# Minibinder mutations against a Bacillus thermonuclease family protein

The binder covered a patch of a Bacillus thermonuclease family protein made up of an exposed strand, a proline-containing loop and a neighbouring helix, with charged residues around the rim. The starting design, an 80-residue minibinder, paired its first strand with that target strand and laid its third helix against the target helix. All structures and binding outcomes here were computed by a prediction model rather than measured.

Target sequence: MISAEVVNVVDGDTIDVRLKSGKQERVRFILVDTPETVHPKKGEEPFGREASDFTKKTLSGQKVDLKLGVQERDKYGRLLAYVYLKDGTMINELLLQKGLARVAVFPPNTEFVDQFWTSRTKPKKNIREYGVSKNRPRLV

Starting binder sequence: MEELMSDPEVREALRLIKAHPSLRKALYRMFRTDPDADVLILLPDGGSVDFALEGDIVVAERADGAQFRASRADFLRFLQ

Predicted starting complex, target first:
Amino acid sequence: MISAEVVNVVDGDTIDVRLKSGKQERVRFILVDTPETVHPKKGEEPFGREASDFTKKTLSGQKVDLKLGVQERDKYGRLLAYVYLKDGTMINELLLQKGLARVAVFPPNTEFVDQFWTSRTKPKKNIREYGVSKNRPRLV
Amino acid sequence: MEELMSDPEVREALRLIKAHPSLRKALYRMFRTDPDADVLILLPDGGSVDFALEGDIVVAERADGAQFRASRADFLRFLQ
């Protein structure tokens, strides 16, 4: 595992860390996808903001241990990791347990797929619900 | 399964599932036993395919919203 300090929370499944070497890296959490917080300057409450706030509250300023995936980086150069708090809690799984993320698989990083499915809480608003946009405000 | 295989992105997601036995086995178990089964497969090119069980039909949805369907039975057979 690689020790790192969290220096920024980008969104619910992505953080910036500083390694012992002093190098700053962006880390994408393996096996999870949190809703994007991109809806908008208007500040409406997407699930992505709730997930981002949870990750911020949990990880900001903390030291973490990174277990890199079999594929260690994505095409953007981000580290792909399972992220552990000092008490042994894995944030990847914790997000799923809280219903703040869904299982998202980027092969070959598949080690915990079955475990994560077993422990997840399904988010209440499924994006595949019946033509309803998960982030659409009221329409005419 | 013919409809799922007709789309290049869905076909690639299926190929990746088959290429990784731990994923394939987990998906088989999930789609056989969980009526709310779903999984998002992230592709190397930045695309994605969302496989979700809706009754006895598996719906594969690309990021742009295009949907493709197979029976649950055919999908499970593919995963075996």
């Amino acid at each position: 595992m690689i020790s790192a300090e969290v220096v920024n929370v980008v969104d619910g499944d992505t953080i910036d860390v500083r390694l012992k070497s002093g190098k700053q890296e962006r880390v994408r959490f393996i096996l999870v996808d949190t809703p994007e917080t991109v809806h908008p300057k208007k500040g409406e409450e997407p699930f992505g903001r709730e997930a981002s706030d949870f990750t911020k509250k949990t990880l900001s300023g903390q030291k973490v241990d990174l277990k890199l995936g079999v594929q260690e980086r994505d095409k953007y150069g981000r580290l792909l990791a399972y992220v552990y708090l000092k008490d042994g809690t894995m944030i990847n799984e914790l997000l799923l347990q809280k219903g703040l993320a869904r299982v998202a698989v980027f092969p070959p990083n598949t080690e915990f797929v079955d475990q994560f499915w077993t422990s997840r809480t399904k988010p209440k608003k499924n994006i595949r619900e019946y033509g309803v946009s998960k982030n659409r405000p009221r329409l005419v | 399964m013919e409809e799922l295989m007709s789309d290049p992105e869905v076909r690639e997601a299926l190929r990746l599932i088959k290429a990784h036995p731990s994923l394939r086995k987990a998906l088989y178990r999930m789609f056989r036993t969980d009526p709310d089964a779903d999984v998002l497969i992230l592709l190397p090119d930045g695309g994605s395919v969302d496989f979700a069980l809706e009754g006895d039909i598996v719906v594969a949805e690309r990021a742009d919203g295009a949907q493709f369907r197979a029976s649950r039975a055919d999908f499970l057979r593919f995963l075996q």

Each mutant was made from, and compared with, the reference, meaning the best design up to that point. Mutations were carried forward only when a mutant became the reference.

1. With L43V and A52M, engagement with the target likely faded. Binder position 43, in the first strand, only grazed target F106 as either residue. In the second strand, M52 reached target R128 where alanine had made no lasting contact, so the contacts did not explain the decline.

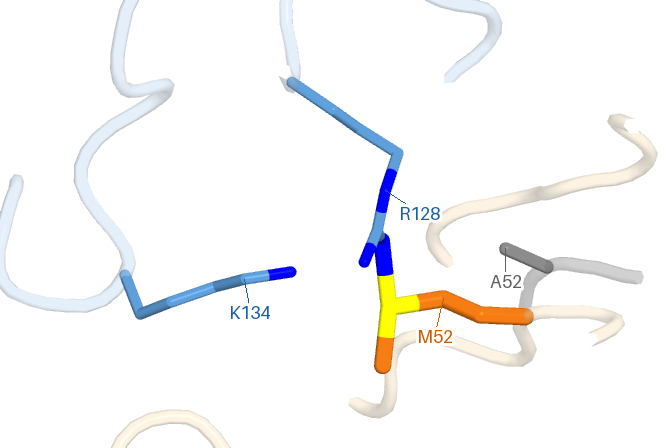
A52M is shown with the old side chain in gray, the new one in orange, and target R128 and K134 in blue. Only one of the repeated predictions is pictured each time, with dashes for its possible hydrogen bonds; some don't hold up in repeat predictions, and the text doesn't count them.

2. The L23M/V59M mutant was predicted to perform worse than the reference. Binder L23, in the third helix, rested on target V105, and methionine extended to P107 and T110 as well. Position 59, in the third strand, stayed off the target. The flexible methionines may have fitted the interface or the binder's own fold less well.

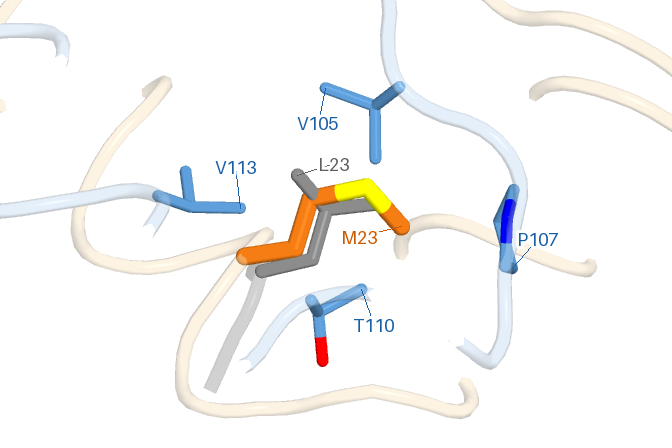
L23M is shown with target V105, P107, T110 and V113.

3. With R29E and L40Q, the binder likely ranked far below the reference. Reversing the charge at position 29, in the third helix, removed a salt bridge to target D114. In the first strand, Q40 kept the backbone hydrogen bonds to target V103 and V105 but stopped touching D33. The lost charge pair was a plausible cause, though it was not tested alone.

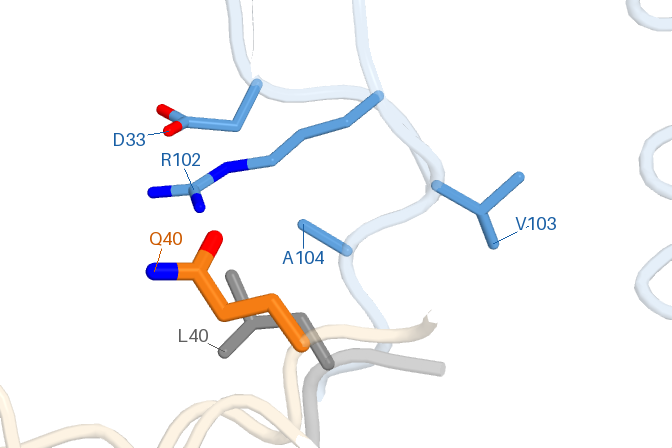
L40Q is shown with target D33, R102, V103 and A104.

4. For S22K and L27M, predicted affinity improved, and this mutant became the reference. Both positions lay in the third helix. S22 had brushed target T110, and K22 also brushed E111 and V113, while position 27 stayed off the target. Binder L16 loosened from target P107. Attraction to the acidic E111 or better internal packing may have helped.

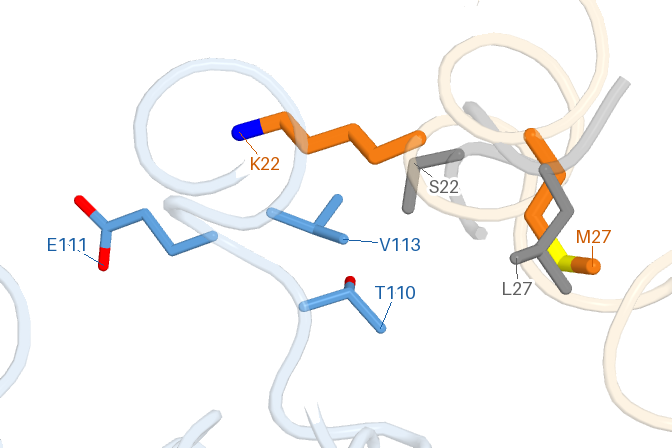
S22K and L27M are shown with target T110, E111 and V113.

5. The D36N/L43R mutant's engagement likely fell sharply. Binder loop residue D36 had formed a salt bridge with target K122, whereas neutral asparagine only skimmed K122 and R120. R43, like leucine, hardly met target F106. Losing the charge pair probably hurt, and arginine may also have unsettled the strand.

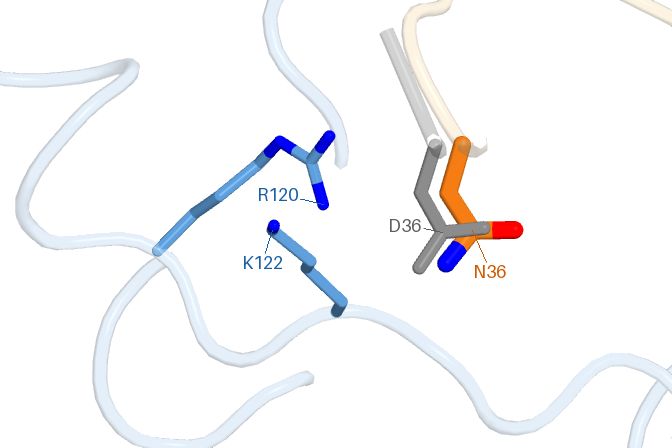
D36N is shown with target R120 and K122.

6. The A26S/L42F mutant performed worse than the reference in the prediction. In the third helix, S26 still lay against target V113 and traded packing on D114 for a hydrogen bond. In the first strand, F42 kept target A104, F106 and the backbone bond to V105, but no longer nestled against V105. The binder shifted and its I41 met V105 instead, suggesting that the larger ring fitted awkwardly.

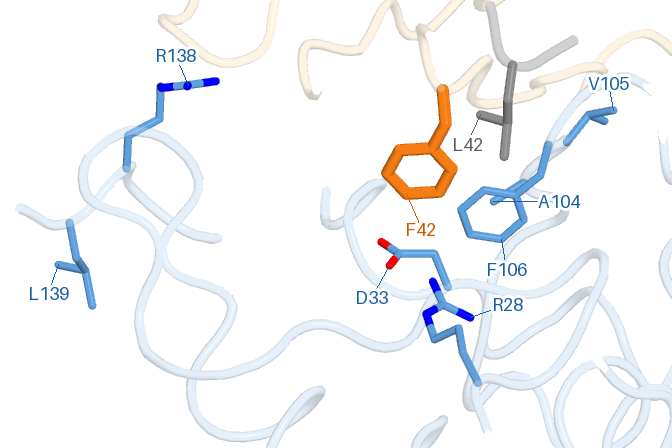
L42F is shown with target residues including A104, V105 and F106.

7. With D45G and S48A, the binder likely ranked alongside the reference. Loop position 45 bonded to target K75 through its backbone, which glycine could do just as well. Position 48, in the second strand, had no lasting target contact either way.

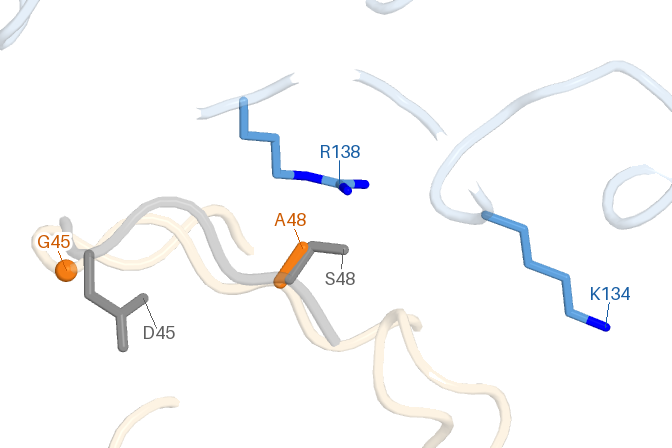
D45G and S48A are shown with target K134 and R138.

8. For K22T and L40K, predicted affinity stayed about level with the reference. T22 lost the light touch on target E111. K40 kept the strand pairing and gained a salt bridge to target D33, but sat near the positive target R102. Attraction and repulsion may have cancelled out.

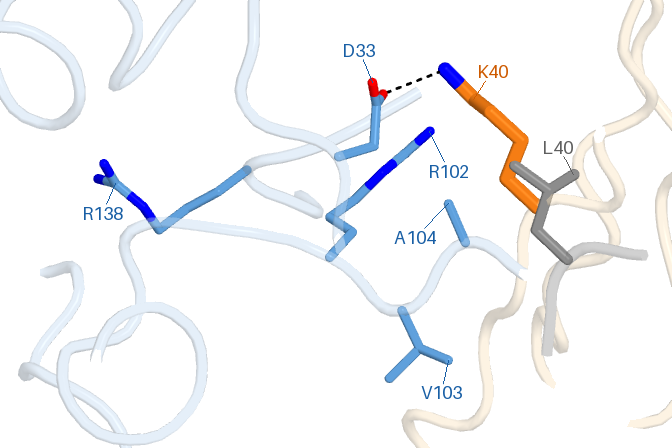
L40K is shown with target D33, R102, V103, A104 and R138.

9. With H20R and K22E, engagement likely weakened. Binder loop residue H20 had lain against target P107 and P108, and arginine kept only P108. E22 formed hydrogen bonds to target T110 and the backbone of E111, while binder L16 and L23 gained packing. A poorer fit at position 20, or an acid placed near E111, may have outweighed these additions.

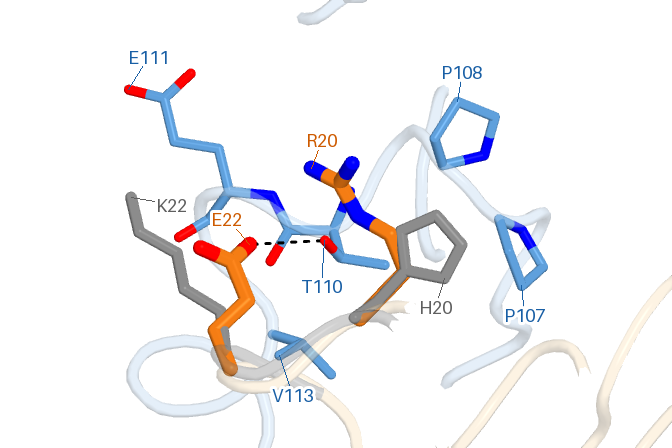
K22E and H20R are shown with target P107, P108, T110, E111 and V113.

10. The D34E/I41L mutant was predicted to perform on par with the reference. Loop residue E34 gave up the salt bridge to target R120 and only grazed W117, while L41, in the first strand, settled more fully onto target V105. The binder shifted, its L16 regained target P107, and its L40 lost the backbone bond to target V103. Gains and losses apparently balanced.

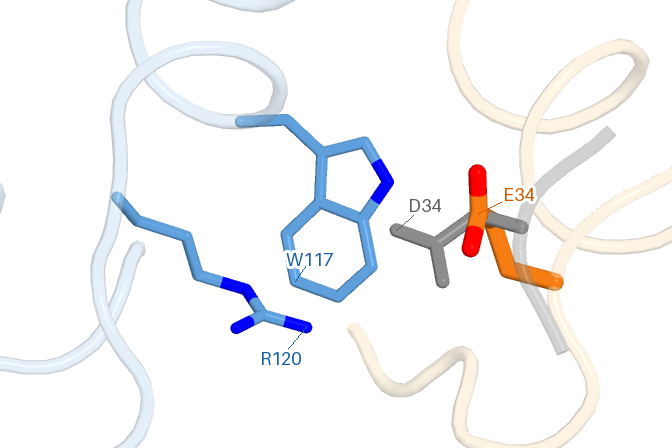
D34E is shown with target W117 and R120.

11. With A37L and P44N, the binder likely ranked level with the reference. Both loop positions went from glancing contact to firmer packing, L37 on target W117 and N44 on target F106. Binder L16 regained target P107, but binder L40 lost its backbone bond to V103, which may have offset the added contact.

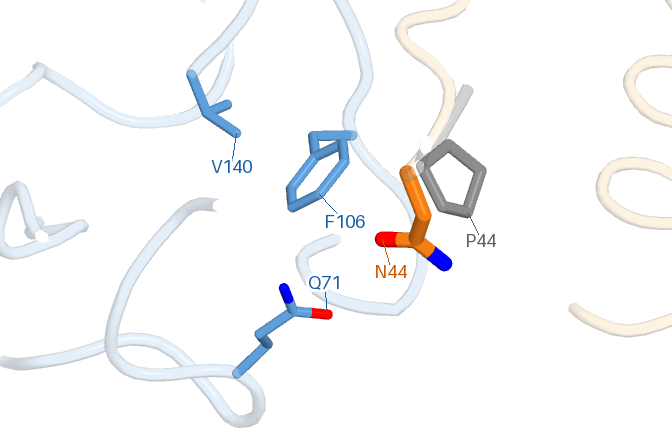
P44N is shown with target Q71, F106 and V140.

12. For L16F and A26V, predicted affinity dropped far below the reference. F16, in the second helix, pressed on target P107, and V26 reached target W117 in addition to V113 and D114. The binder moved and lost the backbone bond from its L40 to target V103. The extra bulk may have pushed the helices out of a close fit.

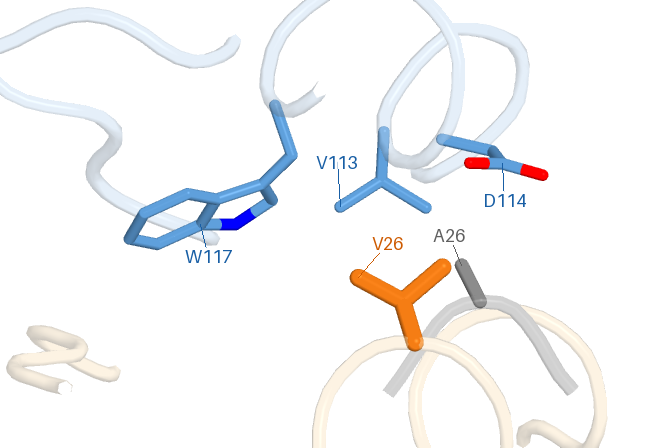
A26V is shown with target V113, D114 and W117.

13. The L40V/P44V mutant's engagement likely diminished. V40 kept the strand pairing and the contact with target A104, V44 leaned on target F106, and binder L16 regained target P107. These contacts offered no clear reason for the decline.

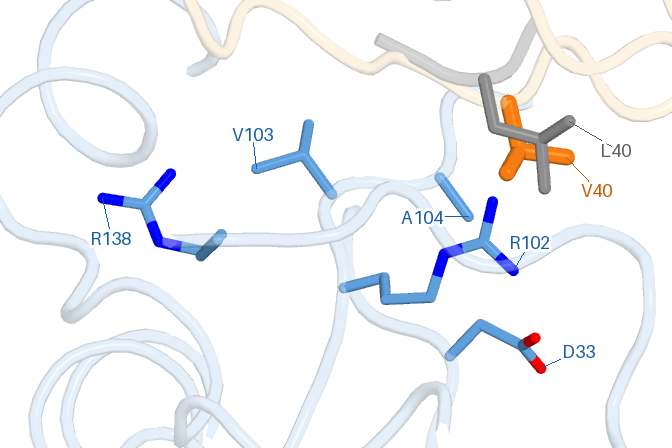
L40V is shown with target D33, R102, V103, A104 and R138.

14. The R32A/I57T mutant was predicted to perform better than the reference, and replaced it. Neither position 32, in the third helix, nor position 57, in the third strand, held a target contact before or after. Binder L16 returned to target P107, but it had also done so in mutants that did not improve, so the benefit was probably indirect.

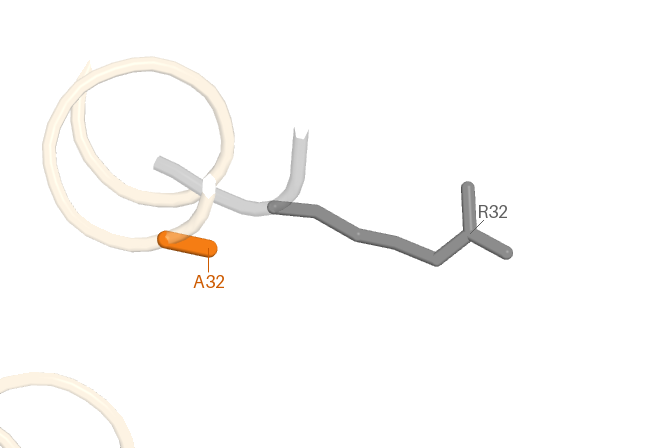
R32A is shown with no target residue close enough to be drawn.

15. With H20D and D38N, the binder likely ranked above the reference, and both mutations were carried forward. D20 left target P107 and P108 to sit against T110 and hydrogen-bond to it. In the first strand, N38 replaced a salt bridge to target R102 with a hydrogen bond. A short polar side chain seemed well suited to the threonine hydroxyl, although either mutation could have supplied the gain.

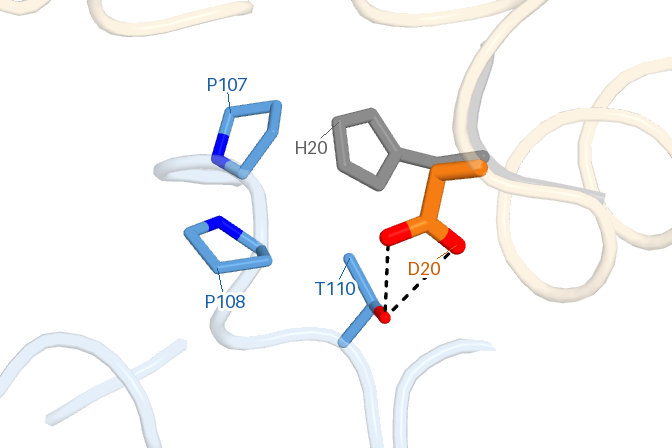
H20D is shown with target P107, P108 and T110.

16. For D20L and L43V, predicted affinity was greatly reduced from the reference. L20 lost the hydrogen bond to target T110 and moved back to P107 and P108, and V43 lost touch with target F106. Binder L42 slipped off target A104, while binder I41 gained V105. The result fitted a preference for the T110 bond, but L43V had also appeared in an earlier losing mutant.

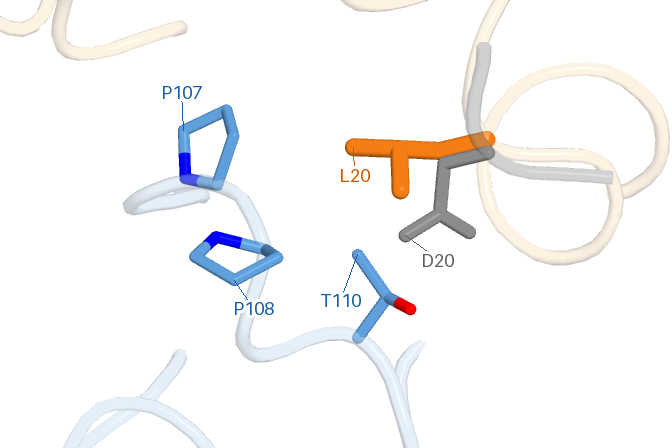
D20L is shown with target P107, P108 and T110.

17. With L16E and A37H, engagement likely faded steeply. E16 still lay on target P107, putting a charge against a nonpolar ring. H37 settled on target W117, while binder D34 lost its contact with that tryptophan and binder N38 lost its hydrogen bond to target R102. Both the misplaced charge and a disturbed loop could have contributed.

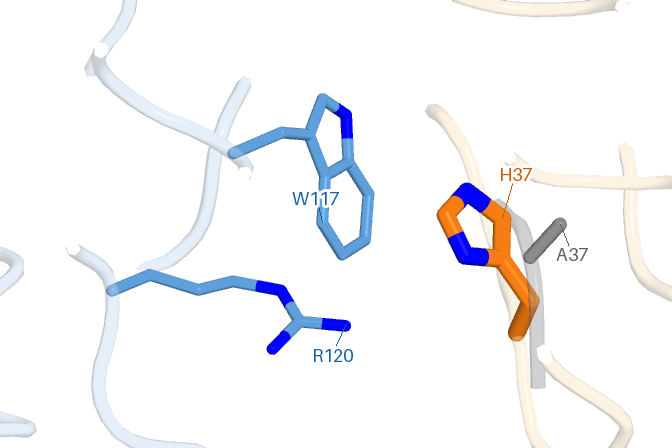
A37H is shown with target W117 and R120.

The best design overall was mutant 15, which carried H20D, S22K, L27M, R32A, D38N and I57T. It was predicted to bind far better than the starting design, with a confidently modelled interface.

Final binder sequence: MEELMSDPEVREALRLIKADPKLRKAMYRMFATDPDANVLILLPDGGSVDFALEGDTVVAERADGAQFRASRADFLRFLQ

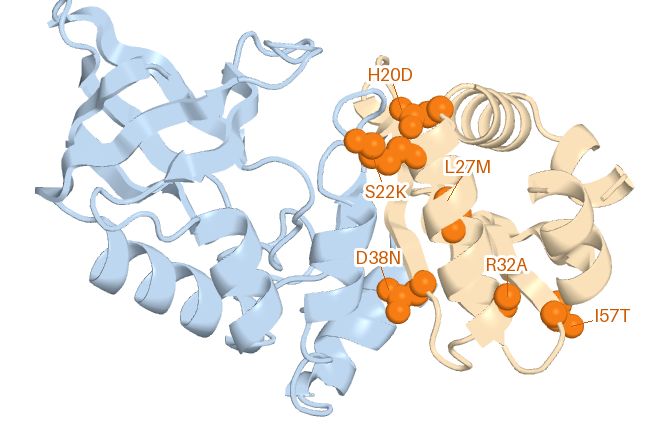
The whole final complex is shown with the target in pale blue, the binder in pale orange and the side chains that differ from the start as orange spheres.

The predictions favored a binder whose L40 and L42 paired through the backbone with target V103 and V105, with nonpolar L16, L23 and M30 covering target P107, V105 and W117, respectively, and a small A26 against target V113. Around this core, they favored binder R29 opposite target D114 and binder D36 opposite target K122. The best design also used short polar side chains, D20 and N38, to hydrogen-bond to target T110 and R102. Binder positions 34, 41, 45 and 48 appeared tolerant of the changes tried.

Because mutations came in pairs, the warnings for single positions remained inferences. The predictions disfavored mutants that broke the charge pairs at binder positions 29 or 36, replaced A26, put arginine or leucine at position 20, or replaced the leucines at 16, 23, 42 or 43. Extra contact alone was a poor guide to predicted binding, since several mutants touched more of the target and still ranked lower.